Researcher: The target is a YokE-like PH domain-containing protein from unclassified Candidatus Saccharibacteria: MFNLFKKKEKLPLCASGEYNGTYNPIKDSVLSAELLFDHDSVTFLFDKGVKKDVIRRFDWSEVEGFDFNSKKEDKTVVFRTILYLKDGQITLVKPIEESNVQYGIITTLEPHYKKIRQFVAGKLNSESSK

The starting binder is an antibody Fv, numbered sequentially along each chain: VH: EVQLEESGGGLVTPGGSLRLSCAASGYTISNSGMSWVRQTPEKRLEWVAFISGDGSEKSYPDTVKGRFTISRDDAKNTLYLQMSSLQSEDTAMYYCTRQDFSTYDYWGRGTTLTVSS VL: QAVVTQESALTTSPGETVTLTCRSSTGAVTYLNSANWVQEKPDHLFTGLIGANSNRMAGVPVRFSGSLIGGKAALTITGAQTEDEAIYFCALQLNEQIVFGGGTKLTVL

Here is the predicted structure of the unmutated complex.
């Protein structure tokens, strides 16, 4: 149960991964991307290594949800992040070696992404009361 | 279990050339950004080169631009740094590091370059 | 010529909370600067701790956290331990370059 007394998170919160969707101008390629969750907006950008290219900034009214999951695929665990929008979604993918599942998924990724999910849920509750 | 191992360092006279290698194990470097970072004798860290996961983006600071070239051979799981026109200021311990999703999570143990007459 | 500035040294005690800072000469540090924190232990053992300002890397203890505070990047160690004695470097993406700070020597007594 999400509630109004939750601990205030230090912002922005960052979800990252590989992106291959409609915002990618290069056909059949994969880009390093980030979603930054802040007080007023969610920012989608591509990471070019020495700079970040902001692609879109979504108002919270455009956001419908956030979730994550993982699935074992051969010797890797594929960690997926989904930002649900009113007119689509953004999916980021992060492959993790199976030998690092305990530390890569349980100890660091899952707790962090649970914080993002709680933060988004709190923002969406505020939006629905408007 | 991820290991990055640099090699190819040594003693070079000014104006010389050298190629550093970074072999990865326990991790496949395909689609990961990679960087070279050096630690000077004064213990300062300096970024030297970046190559994107697909190899389409390469970046260098002005201090090495035109003299250093980063490259990758994903089939051999290896990162390279080709250095030419070496100067005494290039003396340092050179590290390769994975720069994945704006993070420098894995680092090698380094290889030493000394540029001296 | 962007310069990244860190405290040269800090001293703390086991169980205490300590905060290291990372300031840019070009202005306030924002999420676009993608702050990274890297730990150096003897002998030249470098370990990534925090990326993208606040993302803890795999295997990094939860006592390490990253944030943006007052226009600076910050690394906070909540409940410092003796094995946290090390040199901590920050790095920022500035002006299409990656710029490292001078490092902070943390002593845990």
């Amino acid at each position: 149960m999400f509630n109004l007394f939750k601990k205030k998170e230090k912002l922005p919160l960052c979800a990252s991964g590989e992106y291959n969707g409609t915002y990618n101008p290069i056909k059949d390629s994969v880009l390093s991307a980030e979603l930054l969750f802040d007080h007023d907006s969610v920012t989608f950008l591509f990471d070019k290594g020495v700079k970040k290219d902001v692609i879109r900034r979504f108002d919270w009214s455009e956001v419908e949800g956030f979730d994550f999951n993982s699935k074992k695929e051969d010797k890797t665990v594929v960690f997926r992040t989904i930002l649900y929008l009113k007119d689509g979604q953004i999916t980021l993918v992060k492959p993790i070696e199976e030998s690092n599942v305990q530390y890569g998924i349980i100890t660091t990724l899952e707790p962090h992404y649970k914080k993002i999910r709680q933060f988004v849920a709190g923002k969406l509750n505020s939006e629905s009361s408007k | 279990e991820v290991q990055l191992e640099e090699s190819g360092g040594g003693l070079v006279t000014p104006g010389g050339s050298l190629r550093l290698s970074c072999a990865a194990s326990g991790y496949t470097i395909s689609n990961s950004g990679m960087s070279w970072v050096r630690q000077t004798p004064e213990k300062r860290l300096e970024w030297v080169a970046f190559i994107s996961g697909d190899g389409s983006e390469k970046s260098y600071p002005d201090t090495v631009k035109g003299r250093f070239t980063i490259s990758r051979d994903d089939a051999k799981n290896t990162l390279y740094l080709q250095m030419s026109s070496l100067q005494s200021e290039d003396t340092a311990m050179y590290y390769c590091t994975r720069q994945d999703f704006s993070t420098y999570d894995y680092w090698g143990r380094g290889t030493t370059l000394t540029v001296s007459s | 010529q962007a310069v990244v500035t860190q405290e040269s040294a800090l001293t703390t005690s086991p169980g205490e909370t300590v905060t290291l800072t990372c300031r840019s000469s070009t202005g306030a540090v924002t999420y676009l600067n993608s702050a990274n924190w890297v730990q150096e232990k003897p002998d030249h053992l470098f370990t990534g701790l925090i990326g993208a300002n606040s993302n803890r890397m795999a295997g990094v203890p939860v006592r390490f956290s990253g944030s943006l505070i007052g226009g600076k990047a910050a690394l906070t160690i909540t409940g410092a331990q003796t094995e946290d004695e090390a040199i901590y470097f920050c790095a920022l993406q500035l002006n299409e370059q990656i710029v490292f700070g001078g490092g902070t020597k943390l002593t845990v007594l």

How does it sit?

Modeller: Every structure and shift in binding here comes from computation, not measurement. Heavy-chain F101 lies against target S16, G17, E18, S32 and K94, while heavy-chain S102 hydrogen-bonds to target E34, D47 and K52. Both chains gather around the target's K48 to K51 loop, and the light chain also reaches target P12 and C14.

Researcher: With that as the reference, is a candidate with light-chain N55I, A58S and E96F worth pursuing?

Modeller: No, it is predicted to bind far worse. In the reference, light-chain N55 hydrogen-bonds to target H112 and the C14 backbone, E96 forms a salt bridge with target K51, and A58 only grazes the surface. The candidate has no reliable pose. Hydrophobic replacements cannot make those polar bonds, which may explain the loss.

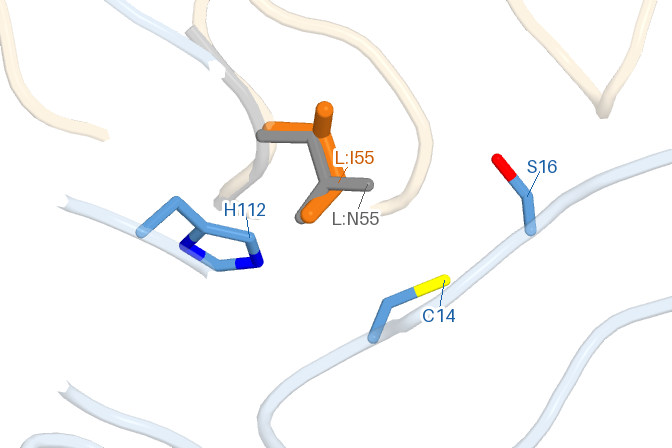
Light-chain N55I laid onto the reference pose, with the old side chain gray, the new one orange, and target C14, S16 and H112 blue. In every panel, a dashed line is a polar contact in that particular model; the text follows the consensus of the predictions, so the two can differ.

Researcher: Would heavy-chain Y27L with light-chain N53T bind weaker than the reference, or stronger?

Modeller: Stronger, by prediction, so this becomes the reference. Neither original residue has a steady contact. Heavy-chain L27, in CDR-H1, now brushes target E97 and N100, while light-chain T53 still has no steady partner. Hydrogen bonds from heavy-chain E1 to target S99 and light-chain Y31 to target R57 disappear, so the contacts don't explain the gain.

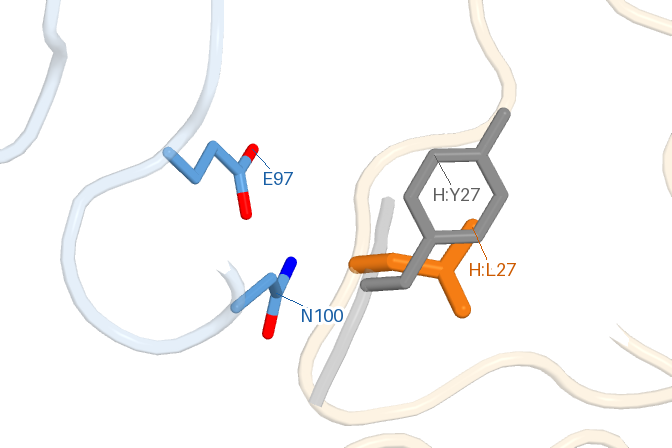
Heavy-chain Y27L with target E97 and N100.

Researcher: Say we engineer in light-chain Q93F. Gain, loss, or no real change?

Modeller: A large predicted loss. This CDR-L3 glutamine rests against target V50 and hydrogen-bonds to the G49 backbone. Phenylalanine cannot make that bond, and the candidate finds no dependable placement, suggesting that this reference needs the bond or cannot fit the ring.

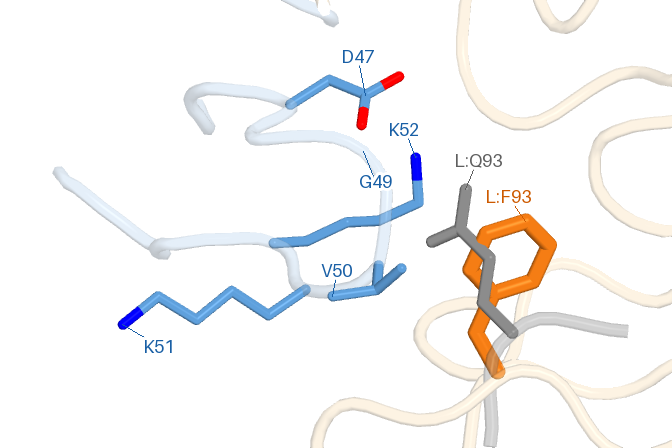
Light-chain Q93F with target G49, V50 and K52.

Researcher: Gain, loss or no change from heavy-chain F101Y with light-chain S54T and Q93F?

Modeller: A large computed loss, with no trustworthy pose. Heavy-chain F101Y adds a hydroxyl to a ring lying on the target's strands, and light-chain S54 has no steady contact to lose. Light-chain Q93F is the natural suspect, since it is damaging alone.

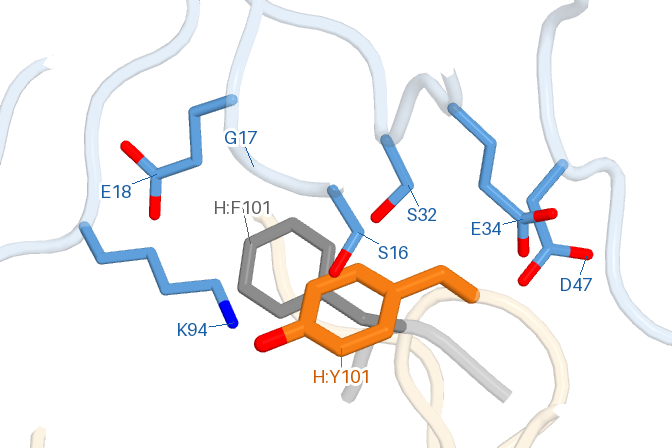
Heavy-chain F101Y with target S16, G17, E18, S32 and K94.

Researcher: Is heavy-chain F101Y with light-chain Y31N and S54T worth pursuing?

Modeller: Yes, it is predicted to bind better and becomes the reference. Heavy-chain Y101 keeps most of the ring's packing and adds a hydrogen bond to target E18, whose carboxylate suits a hydroxyl. Light-chain N31 retains the contact with target P12, adds L36 and hydrogen-bonds to D38. Light-chain T54, a methyl group larger than serine, settles against target L11 and P12 and bonds to the P12 backbone.

Nearby, light-chain A52 and T53 gain contacts with target C14 and P12 respectively. Against that, light-chain L32 leaves target K52, and light-chain R56 approaches the similarly charged target K115. No single mutation can take the credit.

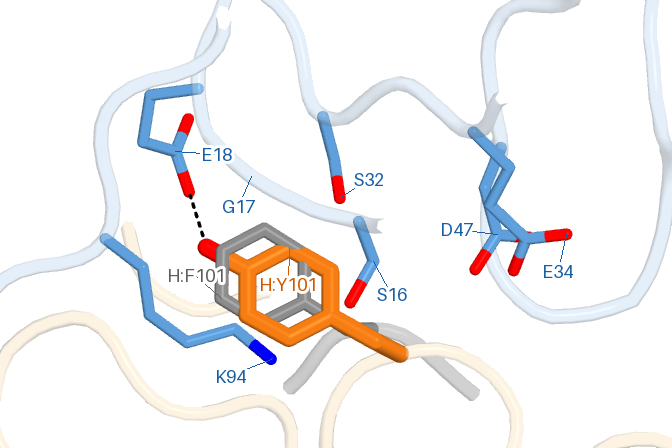
Heavy-chain F101Y with target S16, G17, E18, S32 and K94.

Researcher: Would heavy-chain S59K and S102K with light-chain T54G bind weaker or stronger?

Modeller: Much weaker, as modelled, and the pose is unresolved. Heavy-chain S59 touches target V50, and heavy-chain S102 bonds to target E34 and K52. Long, positive side chains probably fit poorly beside this lysine-rich stretch, while glycine removes the light-chain side chain lying on target L11 and P12.

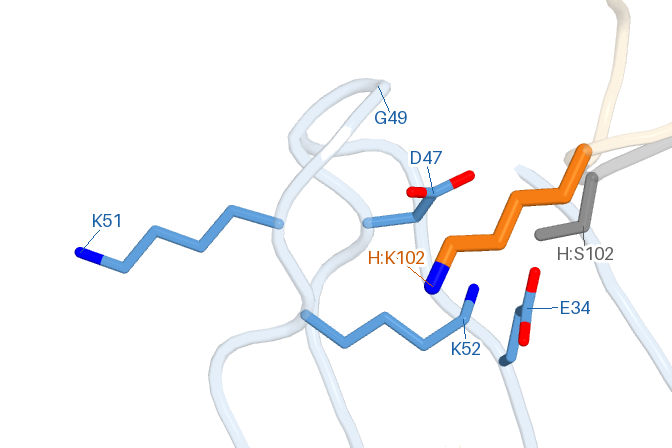
Heavy-chain S102K laid onto the reference pose, with target E34, D47 and K52.

Researcher: Say we introduce heavy-chain L27H and F50E. Gain, loss, or no real change?

Modeller: A large loss is expected. Heavy-chain L27 only skims target N100, but F50, in CDR-H2, covers target G49. Trading that ring for a carboxylate may remove packing and bury a charge, though there is no firm pose to confirm it.

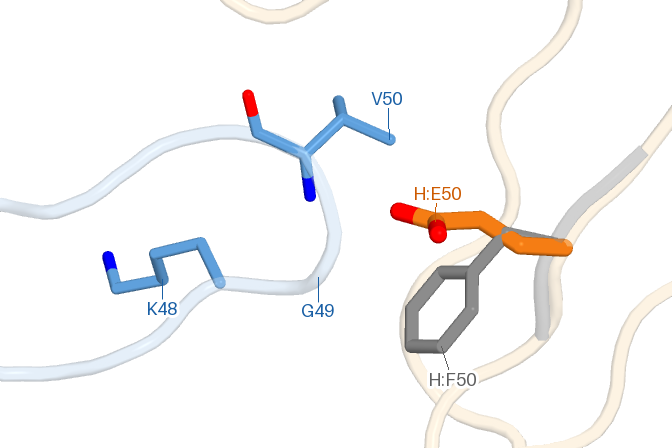
Heavy-chain F50E laid onto the reference pose, with target K48, G49 and V50.

Researcher: Gain, loss or no change from heavy-chain E57D with light-chain A52Y and I98Y?

Modeller: A large predicted loss. Heavy-chain E57 hardly reaches target K48, whereas light-chain A52 and I98 already sit against target C14 and V50 respectively. The candidate's placement is uncertain, but bulky tyrosines could crowd both spots.

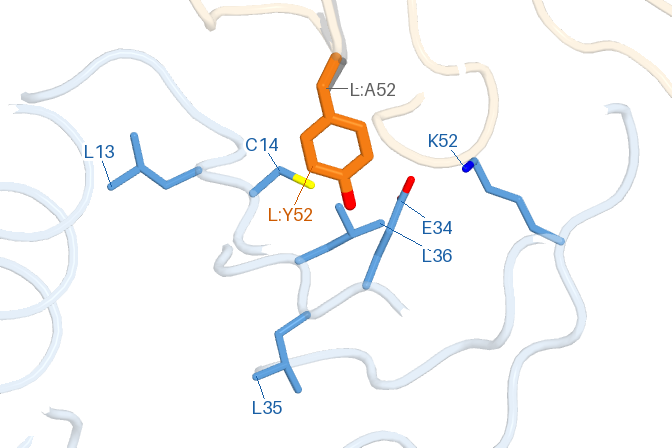
Light-chain A52Y laid onto the reference pose, with target C14, E34 and L36.

Researcher: Is heavy-chain E57Y and Y106F with light-chain N55K worth pursuing?

Modeller: No, computed binding is far worse, with no settled pose. The original residues make slight contact at most, so the contacts explain little. Light-chain N55 grazes target C14 and H112, and a lysine there might be repelled by target K115.

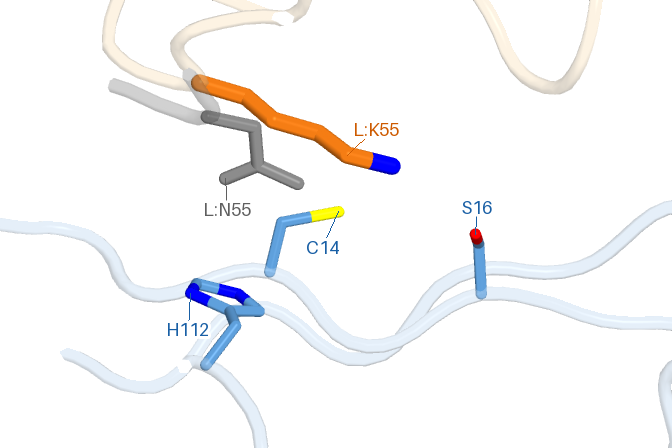
Light-chain N55K with target C14, S16 and H112.

Researcher: Would heavy-chain Y101R and S102G with light-chain S34R bind weaker or stronger?

Modeller: Far weaker, by prediction, and it cannot be placed reliably. The CDR-H3 mutations remove the packed ring and the hydroxyls that bond to target E18, E34 and K52. Light-chain S34 also bonds to target K52, so arginine there plausibly turns attraction into repulsion.

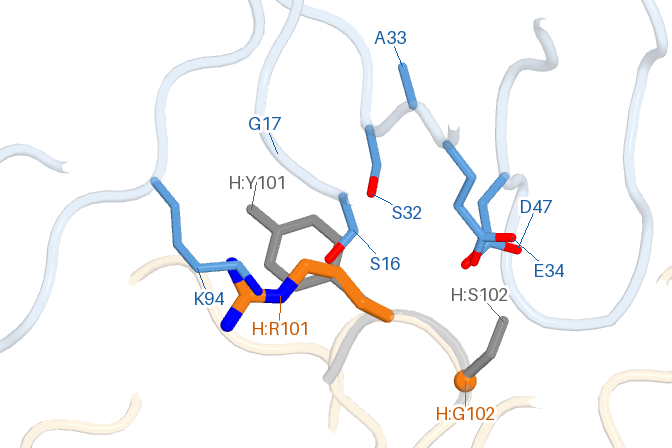
Heavy-chain Y101R and S102G laid onto the reference pose, with target S16, S32, E34 and K94.

Researcher: Say we engineer in heavy-chain S30R and Y104M with light-chain Q93F. Gain, loss, or no real change?

Modeller: A predicted gain, making this the reference. Heavy-chain S30 has no steady partner, but the longer R30 forms a salt bridge with target E97. Heavy-chain position 104 makes no lasting contact either way. Light-chain F93 gives up the bond to target G49 and lies against V50 and K52. Elsewhere, heavy-chain T28 bonds to target S99 and N100, heavy-chain D100 pairs with target K94, and heavy-chain S59 leaves target V50.

The effect of light-chain Q93F apparently depends on the surrounding sequence, and here it may be helpful or merely tolerated.

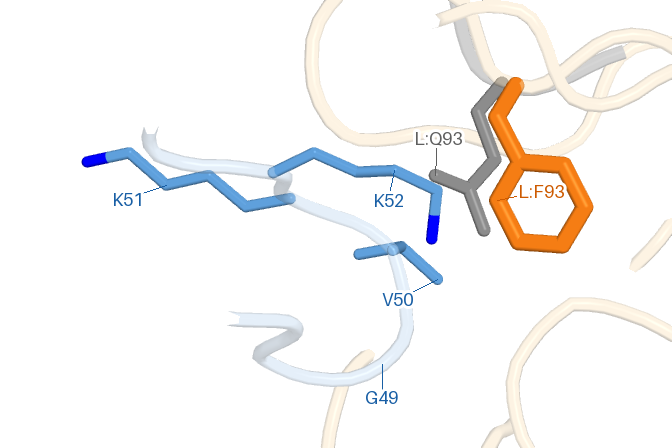
Light-chain Q93F with target G49, V50, K51 and K52.

Researcher: Gain, loss or no change from heavy-chain D100Y and Y106A with light-chain E96G?

Modeller: A large modelled loss, without a dependable pose. Heavy-chain D100 and light-chain E96 form salt bridges with target K94 and K51 respectively. Removing both acids probably matters more than losing the faint contact between heavy-chain Y106 and target Y103.

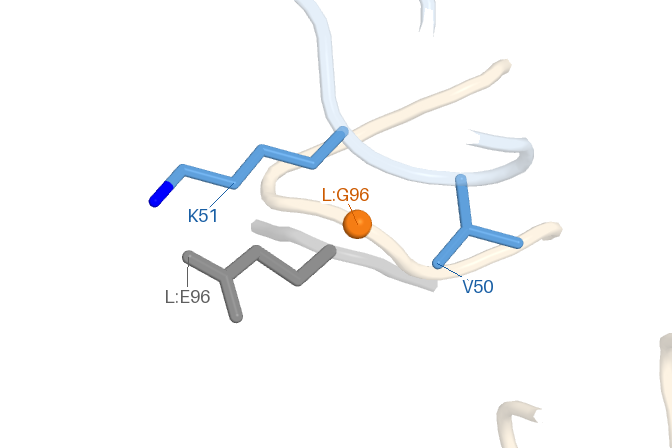
Light-chain E96G laid onto the reference pose, with target V50 and K51.

Researcher: Is light-chain N55Q worth pursuing?

Modeller: Yes, it is predicted to bind better and is carried forward as the reference. This CDR-L2 asparagine only brushes H112 on a target helix, whereas glutamine rests against it. The mutation acts alone, and its extra methylene likely supplies reach while keeping a neutral amide.

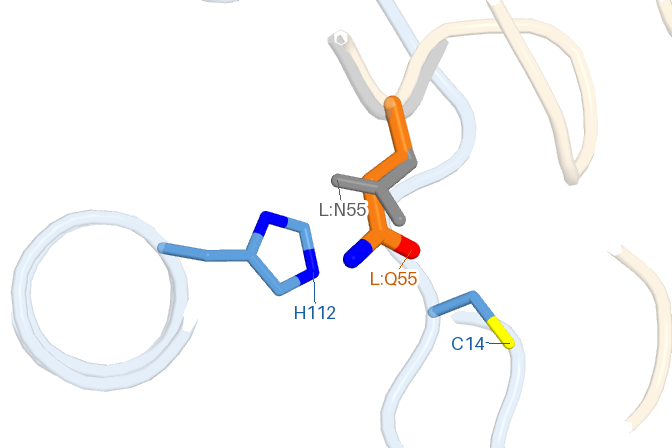
Light-chain N55Q with target C14 and H112.

Researcher: Would heavy-chain N31D and Y101L with light-chain T54S bind weaker or stronger?

Modeller: Much weaker is the prediction, with no clear pose. Heavy-chain N31 scarcely meets target P95 and E97. Leucine at heavy-chain 101 lacks both the flat ring and the hydroxyl that bonds to target E18, and serine trims the light-chain threonine lying along target K10 to P12. Those two mutations seem the likelier causes.

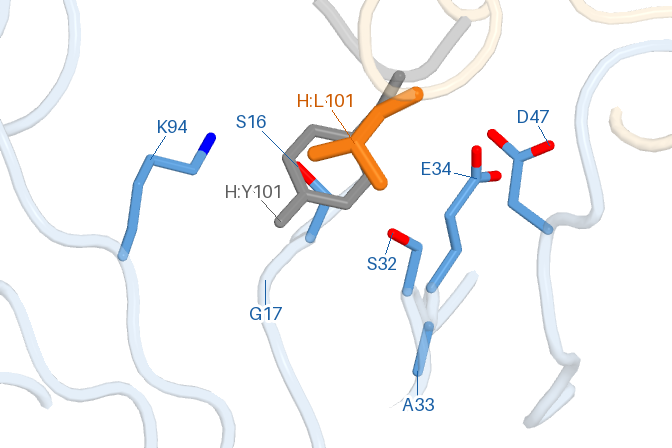
Heavy-chain Y101L with target S16, G17, S32 and K94.

Researcher: Say we introduce heavy-chain N31H and Y106H with light-chain F93Y. Gain, loss, or no real change?

Modeller: A predicted loss, so the reference stands. Heavy-chain H31 makes fuller contact with target P95, light-chain Y93 keeps the packing on target V50 and K52, and light-chain A58 gains target T108. Heavy-chain H106 loses only a slight touch on target Y103. These contacts don't account for the decline.

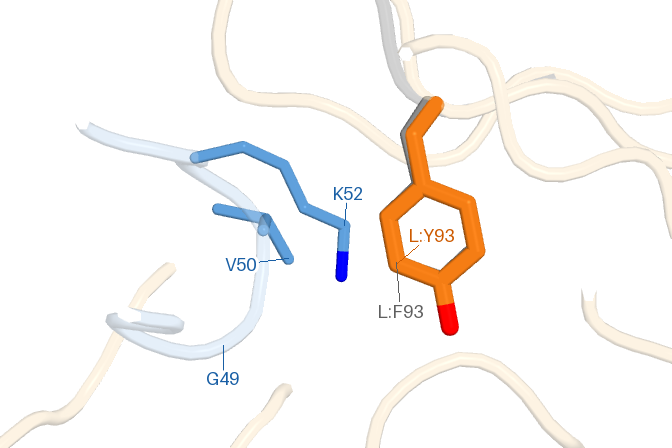
Light-chain F93Y with target G49, V50 and K52.

Researcher: Which design comes out best overall?

Modeller: The one carrying heavy-chain Y27L, S30R, F101Y and Y104M with light-chain Y31N, N53T, S54T, N55Q and Q93F. It is predicted to bind far better than the start, with a confidently modelled interface.

Its sequence is: VH: EVQLEESGGGLVTPGGSLRLSCAASGLTIRNSGMSWVRQTPEKRLEWVAFISGDGSEKSYPDTVKGRFTISRDDAKNTLYLQMSSLQSEDTAMYYCTRQDYSTMDYWGRGTTLTVSS VL: QAVVTQESALTTSPGETVTLTCRSSTGAVTNLNSANWVQEKPDHLFTGLIGATTQRMAGVPVRFSGSLIGGKAALTITGAQTEDEAIYFCALFLNEQIVFGGGTKLTVL

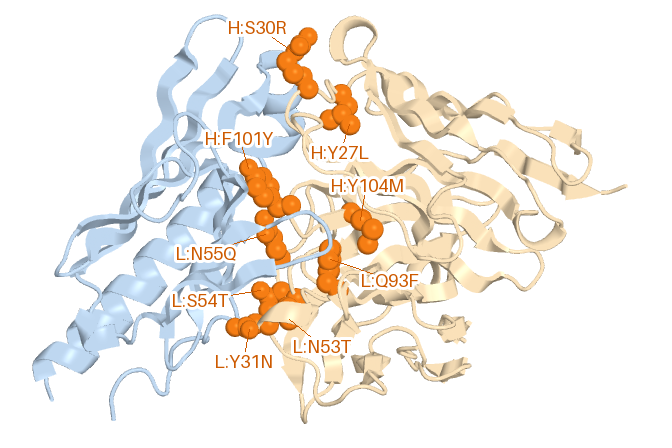
The whole final complex, with the target pale blue, the binder pale orange, and side chains that differ from the start as orange spheres.

Researcher: What does this target want from a binder?

Modeller: In heavy-chain CDR-H3, the predictions favor an acid at 100 for target K94, tyrosine at 101 to cover the strands and bond to target E18, and a small hydroxyl at 102 for target E34 and K52. Heavy-chain T28 holds the target's E97 to N100 stretch, while the heavy-chain R30 salt bridge is not among the final contacts.

On the light chain, they favor an amide at 31 for target D38, compact residues at 52 to 54 along target K10 to C14, glutamine at 55 for target H112, and an acid at 96 for target K51. Target G49 and V50 suit hydrophobic cover from heavy-chain W47 and F50 and light-chain F93 and I98, though F93 is tolerated only in some backgrounds.

They disfavor adding positive charge beside the target's lysines, crowding snug contacts, stripping out the paired acids, and losing the rings at heavy-chain 50 and 101. Most of these lessons are inferred from combined mutations, and light-chain N55Q is the only predicted gain traced to a single one.